The target was the mycothiol-dependent maleylpyruvate isomerase metal-binding domain-containing protein from Actinomycetes.

Target sequence: MSTVMELACAERADLAELLATLSPQQWASPSLCTGWTVKDVVAHVISYEELGVGGLLGRFAKGRVVNANQVGVEEYSSLTTQQLVDVLRAHLRPRGLTAAFGGMIGLVDTTIHHQDIRRALSLPRAVPAERLLRVLSLVQRNPRLGTPRRIRGLRLQANDIDWQCGHGLEVLGPGEALLMAITGRGDALGDLSGPGQPVLAARVGP

Starting antibody Fv, numbered sequentially along each chain: VH: EVQLVQSGAEVKKPGESLRISCKGSGYTFTKSPISWVRQMPGKGLEWMGRINPRRDEINYSPSFQGHVTLSADKSISTAYLQWSSLKASDTAIYYCARPPEGLLTVLDSWGQGTLVTVSS VL: DIQMTQSPSSLSASVGDRVTITCRASQSRNYYFNWYQQKPGKAPKLLIYAVSNLESGVPSRFSGRLSGTDFTLTISSLQPEDFATYYCQQIYGNTLTFGQGTKVEIK

Predicted structure:
């Protein structure tokens, strides 16, 4: 049984492996995150890793004017794609904010954003089952991700891993598609079926 | 060591009922579903369905829905495959199999098979 | 009901030969493609899971690859113990589906 921190390290290693293979065109491509390229998503993933307490306070002060996540993306916007990969490889173990709760934030954030990239580029992977099960359990009741509102009255059933959540109209599909849909990614709705799928689709939107 | 031990070979006539068993050991029975797979003489593998004993949840292959019944007894770590009325076309080897904990997509442990022969 | 088209249905080969078996799948996003080996009178044995991952104890001469909808098993140098029937398998909805099988025989 792997710890959350070990799973976060493994997920970051897998992301670094993908990123090392991407062309300049792929780095510049839109991601599933509206308004962010693949490069911007990577900048987001690493943006809190190199800050100390003082740096975190400075970023939050700037965030009063601009969203804190966007502040982080902009601060890293001058790095080359190779520099971003190097930073990620130097920090496979989450630090700072992303290390909170034994690495939970790092695991969840990296897993979802890794899939934001892979779906946008049509480069699918099999997310390791232990990691996917853990991320799903971590997000299913997380109001900051909007998940409880999206899944209310639905019975979510994964068909590839032994995971289900909730009661009501069934939504069936791969665990990764359930993860991405319940965290707000409309792209994943096409991989889901069942009488609950239209209800989830209305809540998630395009 | 995960083991799935199946009940012995059966010789039956058309119209008779039959229940065969699969006893799991070396793992927590409720942590993995049990699938049943048919192999007719000289033919390939056909997934019949699975039962998840943790939630009493059964999924049948469309080809087998209504033709067989899956059940389990958690107290003795045993899954069952049952026919209410056998046909000659049910002559086959029947395997039980399970996935690794947490997965549904793959069958990493298999029973030895139960030969069921249905003939006049 | 999803059919996997497995080819060839049989082949003859010599020890040391490179052998390739192909399954065609219905969708490229289904990454849970597995291979099983079955010897006469024995239960199937898992060889490869999730396209390319070798099950514990499986020799490195076995490999798997997916390109588009073509899922391929390769044995780089066939050994006497490799003469068997091979099945591919995927999931669709709540259903597991096997290919028709490929019998690998001694030439």
């Amino acid at each position: 049984m792997s710890t959350v921190m070990e799973l976060a390290c493994a997920e970051r290693a897998d992301l670094a492996e993908l990123l090392a293979t991407l062309s300049p065109q792929q780095w510049a491509s839109p991601s599933l995150c509206t308004g962010w390229t693949v490069k911007d998503v990577v900048a987001h993933v690493i943006s809190y890793e190199e800050l100390g307490v003082g740096g975190l306070l400075g970023r939050f002060a700037k965030g009063r004017v601009v969203n804190a996540n966007q502040v982080g993306v902009e601060e890293y916007s001058s790095l080359t794609t190779q520099q971003l990969v190097d930073v990620l490889r130097a920090h496979l173990r989450p630090r700072g904010l992303t290390a909170a709760f034994g690495g939970m934030i790092g695991l969840v954030d990296t897993t979802i954003h890794h899939q934001d990239i892979r779906r946008a580029l049509s480069l699918p992977r099999a997310v390791p089952a232990e990691r996917l099960l853990r991320v799903l359990s971590l997000v299913q009741r997380n109001p900051r991700l909007g998940t409880p509102r999206r899944i209310r009255g639905l019975r979510l059933q994964a068909n590839d891993i032994d995971w289900q959540c909730g009661h009501g109209l069934e939504v069936l599909g791969p665990g990764e598609a359930l993860l991405m849909a319940i965290t707000g990614r409309g792209d994943a709705l096409g991989d889901l079926s069942g009488p609950g799928q239209p209800v989830l689709a209305a809540r998630v939107g395009p | 060591e995960v083991q799935l031990v199946q009940s012995g070979a059966e010789v039956k006539k058309p119209g008779e009922s039959l229940r065969i068993s699969c006893k799991g050991s070396g793992y927590t029975f409720t942590k993995s579903p049990i699938s049943w797979v048919r192999q007719m003489p000289g033919k390939g593998l056909e997934w019949m369905g699975r039962i998840n004993p943790r939630r009493d949840e059964i999924n049948y292959s469309p080809s087998f829905q209504g033709h067989v019944t899956l059940s389990a007894d958690k107290s003795i770590s045993t899954a069952y495959l049952q026919w209410s009325s056998l046909k000659a076309s049910d002559t086959a080897i029947y395997y039980c199999a399970r996935p690794p904990e947490g997965l549904l997509t793959v069958l990493d442990s298999w029973g030895q098979g139960t030969l069921v022969t249905v003939s006049s | 009901d999803i059919q996997m088209t497995q080819s060839p249905s049989s082949l003859s080969a010599s020890v040391g030969d490179r052998v390739t078996i192909t399954c065609r799948a219905s969708q490229s996003r289904n990454y849970y493609f597995n291979w099983y080996q079955q010897k006469p009178g024995k239960a199937p044995k898992l060889l490869i899971y999730a396209v390319s991952n070798l099950e514990s104890g499986v020799p490195s001469r076995f490999s798997g690859r997916l390109s588009g909808t073509d899922f391929t098993l390769t044995i780089s140098s066939l050994q006497p113990e490799d003469f068997a029937t091979y099945y591919c398998q995927q999931i669709y909805g709540n259903t597991l589906t096997f290919g028709q099988g490929t019998k690998v025989e001694i030439k």

All structures and binding effects described here were predicted by computation, and none was measured in a laboratory.

## Trial 1: heavy-chain T105V

The heavy-chain swap T105V, in CDR-H3, was predicted to bind far better than the starting design. Threonine had packed against target Asp160, and valine did the same. The two side chains have nearly the same shape, but valine carries a methyl in place of the hydroxyl, so the position may have suited a nonpolar group. Light-chain Asn30 also gained a hydrogen bond to target Asn159 and packing against target Pro174, which suggested that part of the benefit was indirect. This variant became the parent, the design on which the next swap was made.

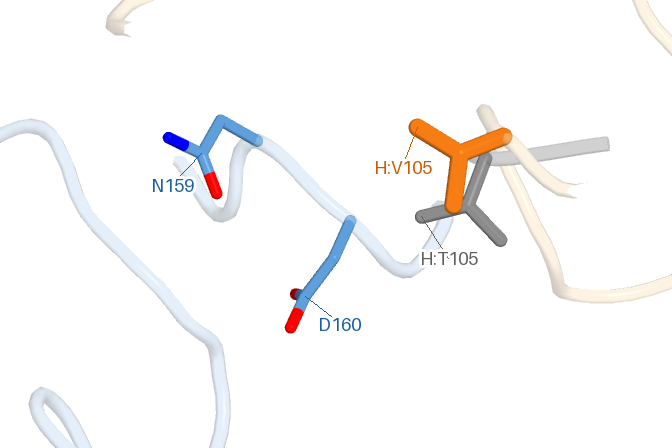
Heavy-chain T105V beside target Asn159 and Asp160, with the old side chain in gray, the new one in orange and target residues in blue. Dashes in these pictures mark polar contacts in a single prediction; the text follows the consensus of the predictions, so the two can differ.

## Trial 2: heavy-chain L104R

Heavy-chain L104R, also in CDR-H3, was expected to hurt binding. Like leucine, arginine packed along the target loop from Asn159 to Asp162 and formed a backbone-to-backbone hydrogen bond with Asp160. Elsewhere, heavy-chain Asn52 lost its hydrogen bond to target Asp162, while new ones linked heavy-chain Arg55 to target Gln164 and light-chain Arg29 to the backbone of target Asp187. Despite the neighboring aspartates, the arginine formed no salt bridge, so its charge may have been partly buried without compensation. The parent kept leucine.

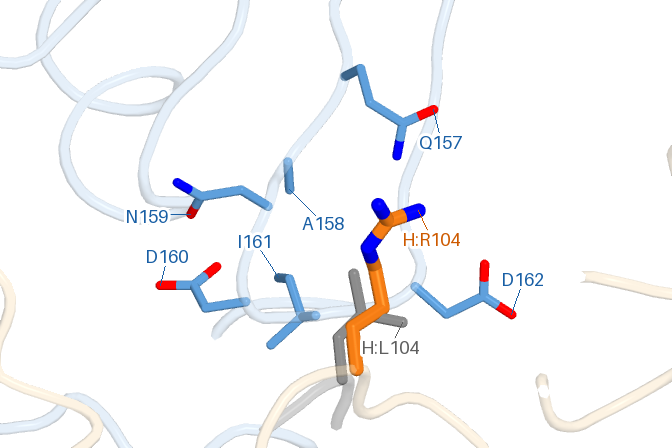
Heavy-chain L104R with target residues Gln157 through Asp162.

## Trial 3: heavy-chain G102T

With heavy-chain G102T, the design was predicted to bind far worse. In the parent, this CDR-H3 glycine made a backbone-to-backbone hydrogen bond with target Asp162. The variant could not be placed reliably on the target, so its contacts were unknown. Threonine branches right beside the backbone, and it plausibly crowded this close approach or distorted the loop. The swap was discarded.

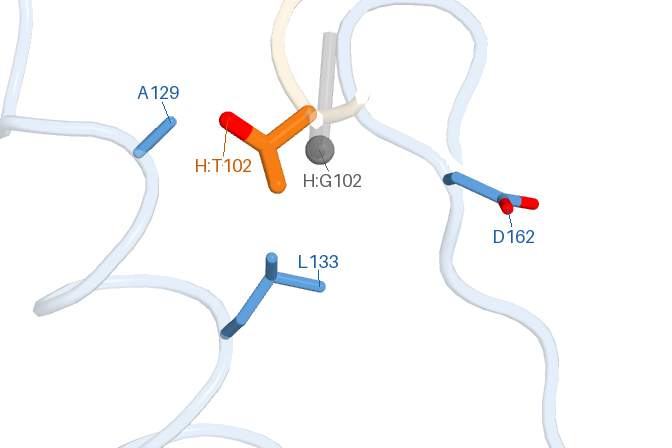
Heavy-chain G102T near target Ala129, Leu133 and Asp162.

## Trial 4: heavy-chain L104I

The heavy-chain swap L104I was predicted to bind worse than the parent. Isoleucine preserved the backbone hydrogen bond to target Asp160 and the packing on Asp160, Ile161 and Asp162, but it lacked leucine's contact with Asn159. Because the two isomers are similarly hydrophobic, the difference probably lay in shape, with leucine's more distant branch fitting the target loop more fully. Leucine stayed.

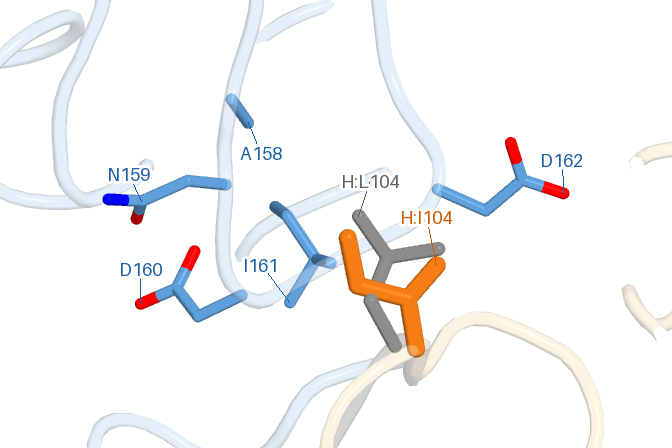
Heavy-chain L104I with target residues Ala158 through Asp162.

## Trial 5: light-chain Y31L

Light-chain Y31L, in CDR-L1, left predicted binding about the same. Tyrosine had rested against target Pro124, Arg125 and Ala126, and leucine lay against the same residues. Neither the aromatic ring nor its hydroxyl appeared necessary for covering this loop. With no gain from the swap, the parent was retained.

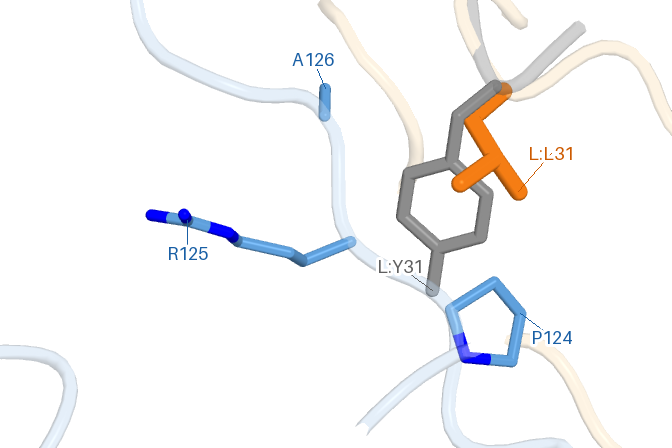
Light-chain Y31L beside target Pro124, Arg125 and Ala126.

## Trial 6: heavy-chain R54Y

No clear change in binding was expected from heavy-chain R54Y, in CDR-H2. Arginine had formed a salt bridge with target Asp162, whereas tyrosine made no lasting contact with the target. The hydrogen bond from heavy-chain Asn52 to Asp162 also disappeared. These losses may have cost little because heavy-chain Arg55 still paired with the same aspartate. The swap was not carried forward.

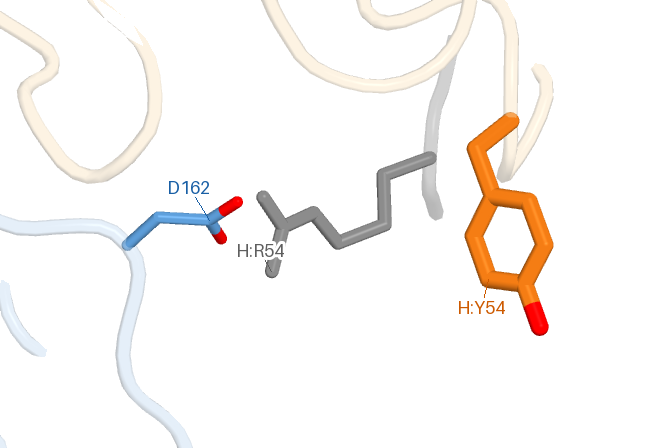
Heavy-chain R54Y near target Asp162.

## Trial 7: heavy-chain L104W

Heavy-chain L104W was expected to hurt binding severely. Leucine had lain along target Asn159 to Asp162 with its backbone bonded to Asp160, but the tryptophan variant gave no dependable bound structure. The large, rigid indole probably could not fit while the two backbones stayed together. Taken with the arginine and isoleucine results, this suggested a site selective for leucine's size and shape. The parent was unchanged.

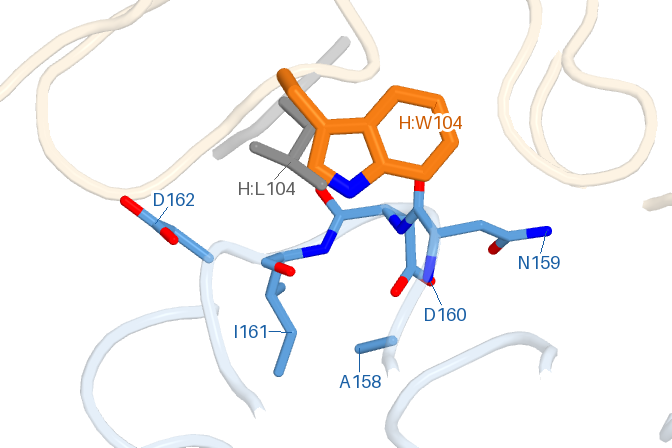
Heavy-chain L104W, laid onto the parent's pose, with target residues Ala158 through Asp162.

## Trial 8: light-chain I91V

The design carrying light-chain I91V, in CDR-L3, was predicted to bind better. Both isoleucine and valine packed against target Asn159, and the only contact change was the loss of a salt bridge between light-chain Arg29 and target Asp187. The contacts therefore did not explain the gain. Valine is one carbon smaller and may have let the target loop settle more comfortably. This variant became the parent, now carrying heavy-chain T105V and light-chain I91V.

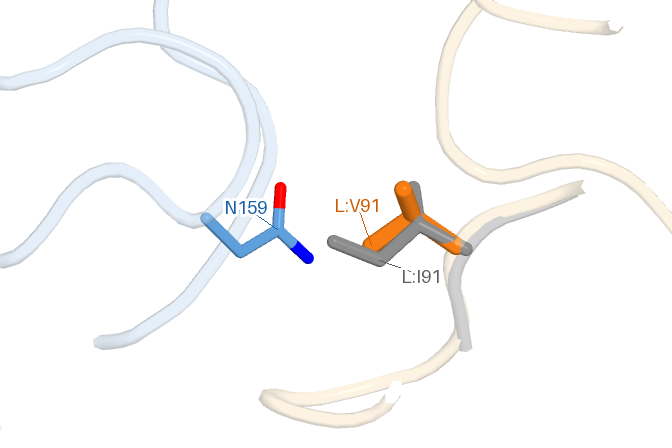
Light-chain I91V beside target Asn159.

## Trial 9: heavy-chain G102A

Heavy-chain G102A made little difference to predicted binding. Alanine kept the backbone-to-backbone hydrogen bond that glycine had made with target Asp162. The position thus seemed to have room for a methyl group, and the earlier threonine result more likely reflected bulk or branching than a strict need for glycine. The parent kept Gly102.

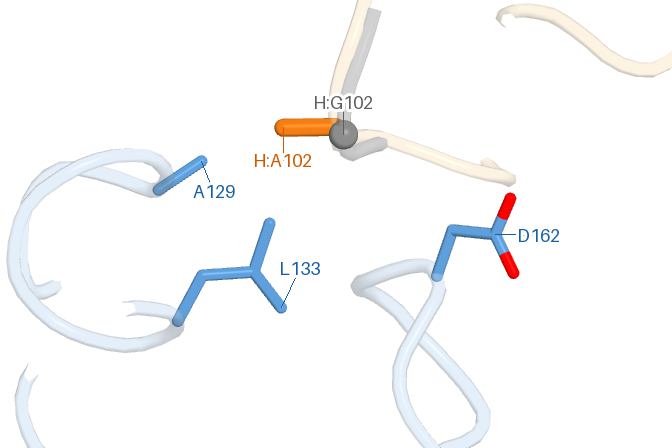
Heavy-chain G102A near target Ala129, Leu133 and Asp162.

## Trial 10: heavy-chain R55T

After heavy-chain R55T, in CDR-H2, the design was predicted to bind about as well as the parent. Arginine had formed a salt bridge with target Asp162, hydrogen-bonded to its backbone and packed on Gln164. Threonine only grazed Gln164, and heavy-chain Arg54 lost its own hydrogen bond to the Asp162 backbone. Arg54 still supplied a salt bridge, however, so the two arginines may have been partly redundant. Their joint removal was not tested, and both stayed in the parent.

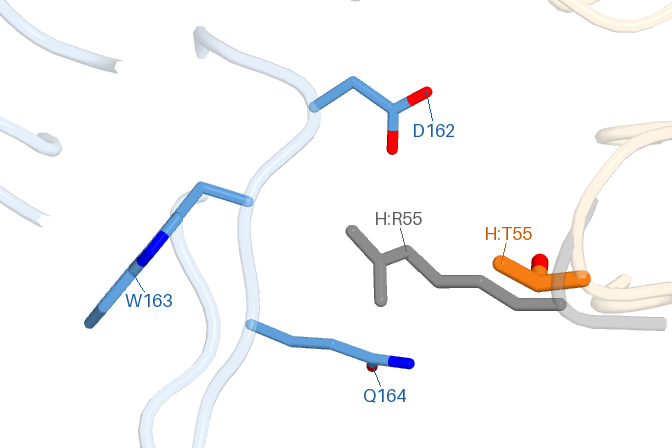
Heavy-chain R55T with target Asp162, Trp163 and Gln164.

## Trial 11: light-chain Y31E

The light-chain swap Y31E was expected neither to help nor to hurt. Glutamate packed against target Pro124, Arg125 and Ala126, as tyrosine had, and formed no salt bridge with Arg125. Aromatic, aliphatic and acidic side chains had all fared alike here, consistent with a partly exposed contact that depended little on chemistry. Tyrosine was retained.

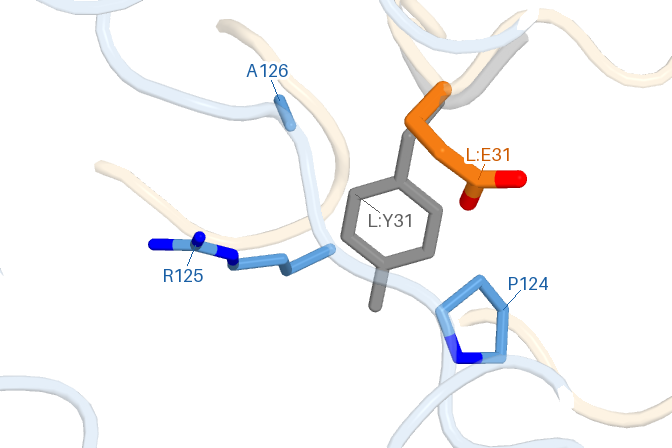
Light-chain Y31E beside target Pro124, Arg125 and Ala126.

## Trial 12: heavy-chain E57Q

Predicted binding was essentially unchanged by heavy-chain E57Q, in CDR-H2. Glutamate's salt bridge with target Arg155 gave way to hydrogen bonds from glutamine to target Gln157 and Gln164. Light-chain Arg29 also regained its salt bridge with target Asp187. The neutral amide apparently traded one polar interaction for others of similar worth on these target strands. The swap was not adopted.

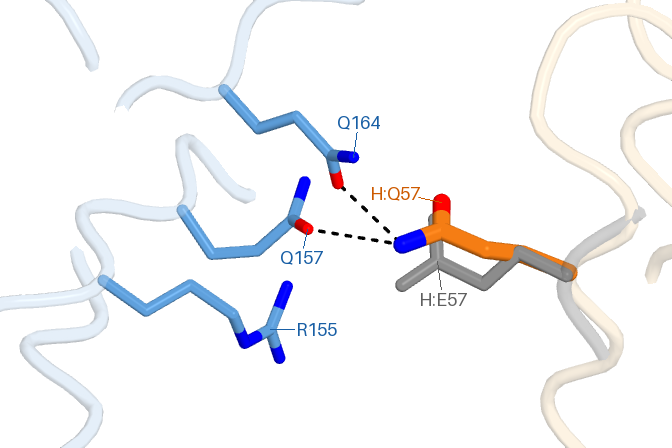
Heavy-chain E57Q with target Arg155, Gln157 and Gln164.

## Trial 13: light-chain V91L

Light-chain V91L was predicted to bind worse. Valine had packed on target Asn159, while leucine reached both Asn159 and Asp160. At the same time, heavy-chain Arg55 lost its hydrogen bond to the backbone of target Asp162. The extra contact may have represented crowding, since valine had also outperformed the larger isoleucine. The parent kept valine.

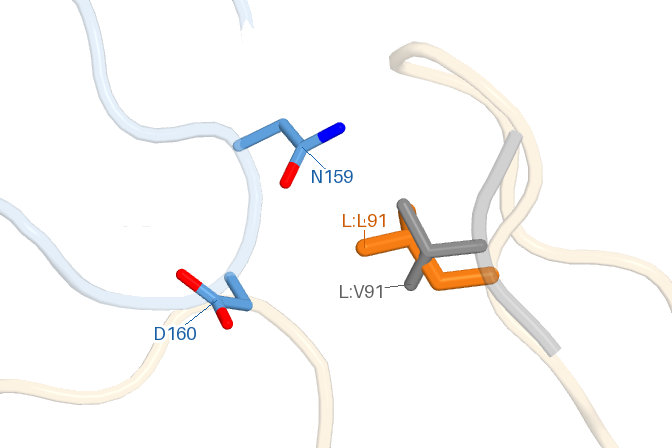
Light-chain V91L beside target Asn159 and Asp160.

## Trial 14: light-chain N30S

The light-chain swap N30S, in CDR-L1, was expected to help binding. In the parent, asparagine packed against target Asp160 and Pro174. Serine kept both contacts and added a hydrogen bond to Asp160. Its short side chain probably placed a hydroxyl at a suitable distance from the aspartate, where the longer amide had only touched it. The swap was carried forward.

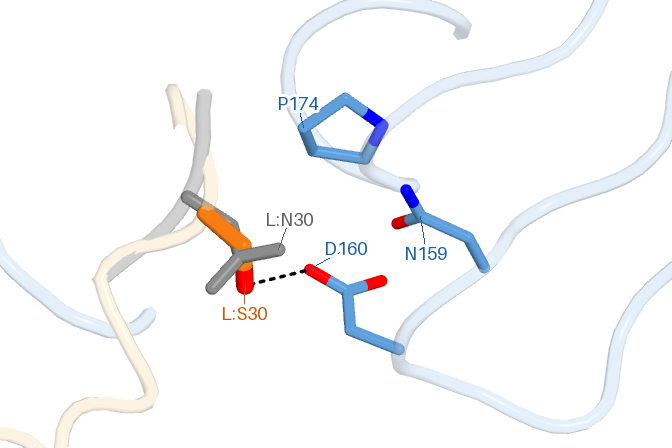
Light-chain N30S with target Asn159, Asp160 and Pro174.

## The final design

The best design combined heavy-chain T105V with light-chain I91V and N30S. It was predicted to bind far better than the starting design, and its interface was modelled with confidence.

Final sequence: VH: EVQLVQSGAEVKKPGESLRISCKGSGYTFTKSPISWVRQMPGKGLEWMGRINPRRDEINYSPSFQGHVTLSADKSISTAYLQWSSLKASDTAIYYCARPPEGLLVVLDSWGQGTLVTVSS VL: DIQMTQSPSSLSASVGDRVTITCRASQSRSYYFNWYQQKPGKAPKLLIYAVSNLESGVPSRFSGRLSGTDFTLTISSLQPEDFATYYCQQVYGNTLTFGQGTKVEIK

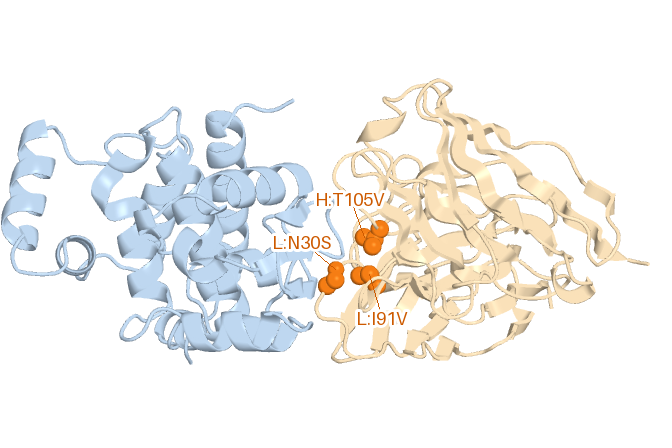
The whole final complex, with the target in pale blue, the binder in pale orange and the side chains that differ from the start as orange spheres.

## What the predictions favored

The predictions favored a close fit around the target loop from Asn159 to Asp162. Heavy-chain positions 102 and 104 held this loop through backbone hydrogen bonds, with glycine or alanine suiting the former and leucine the latter. Small side chains were preferred around target Asn159 and Asp160: nonpolar valine at heavy-chain 105 and light-chain 91, and a hydrogen-bonding serine at light-chain 30.

The surrounding positions were more permissive. Light-chain 31 accepted varied chemistry, heavy-chain 57 accepted an acid or an amide, and either heavy-chain Arg54 or Arg55 could be replaced singly at little predicted cost. The contacts of heavy-chain Leu103 and light-chain Tyr32, Gly93 and Asn94 were present in both the starting and final designs, but their importance was not tested.

The changes to avoid were those that added bulk, charge or a different branching pattern against the central loop: threonine at heavy-chain 102, arginine, isoleucine or tryptophan at heavy-chain 104, and residues larger than valine at light-chain 91.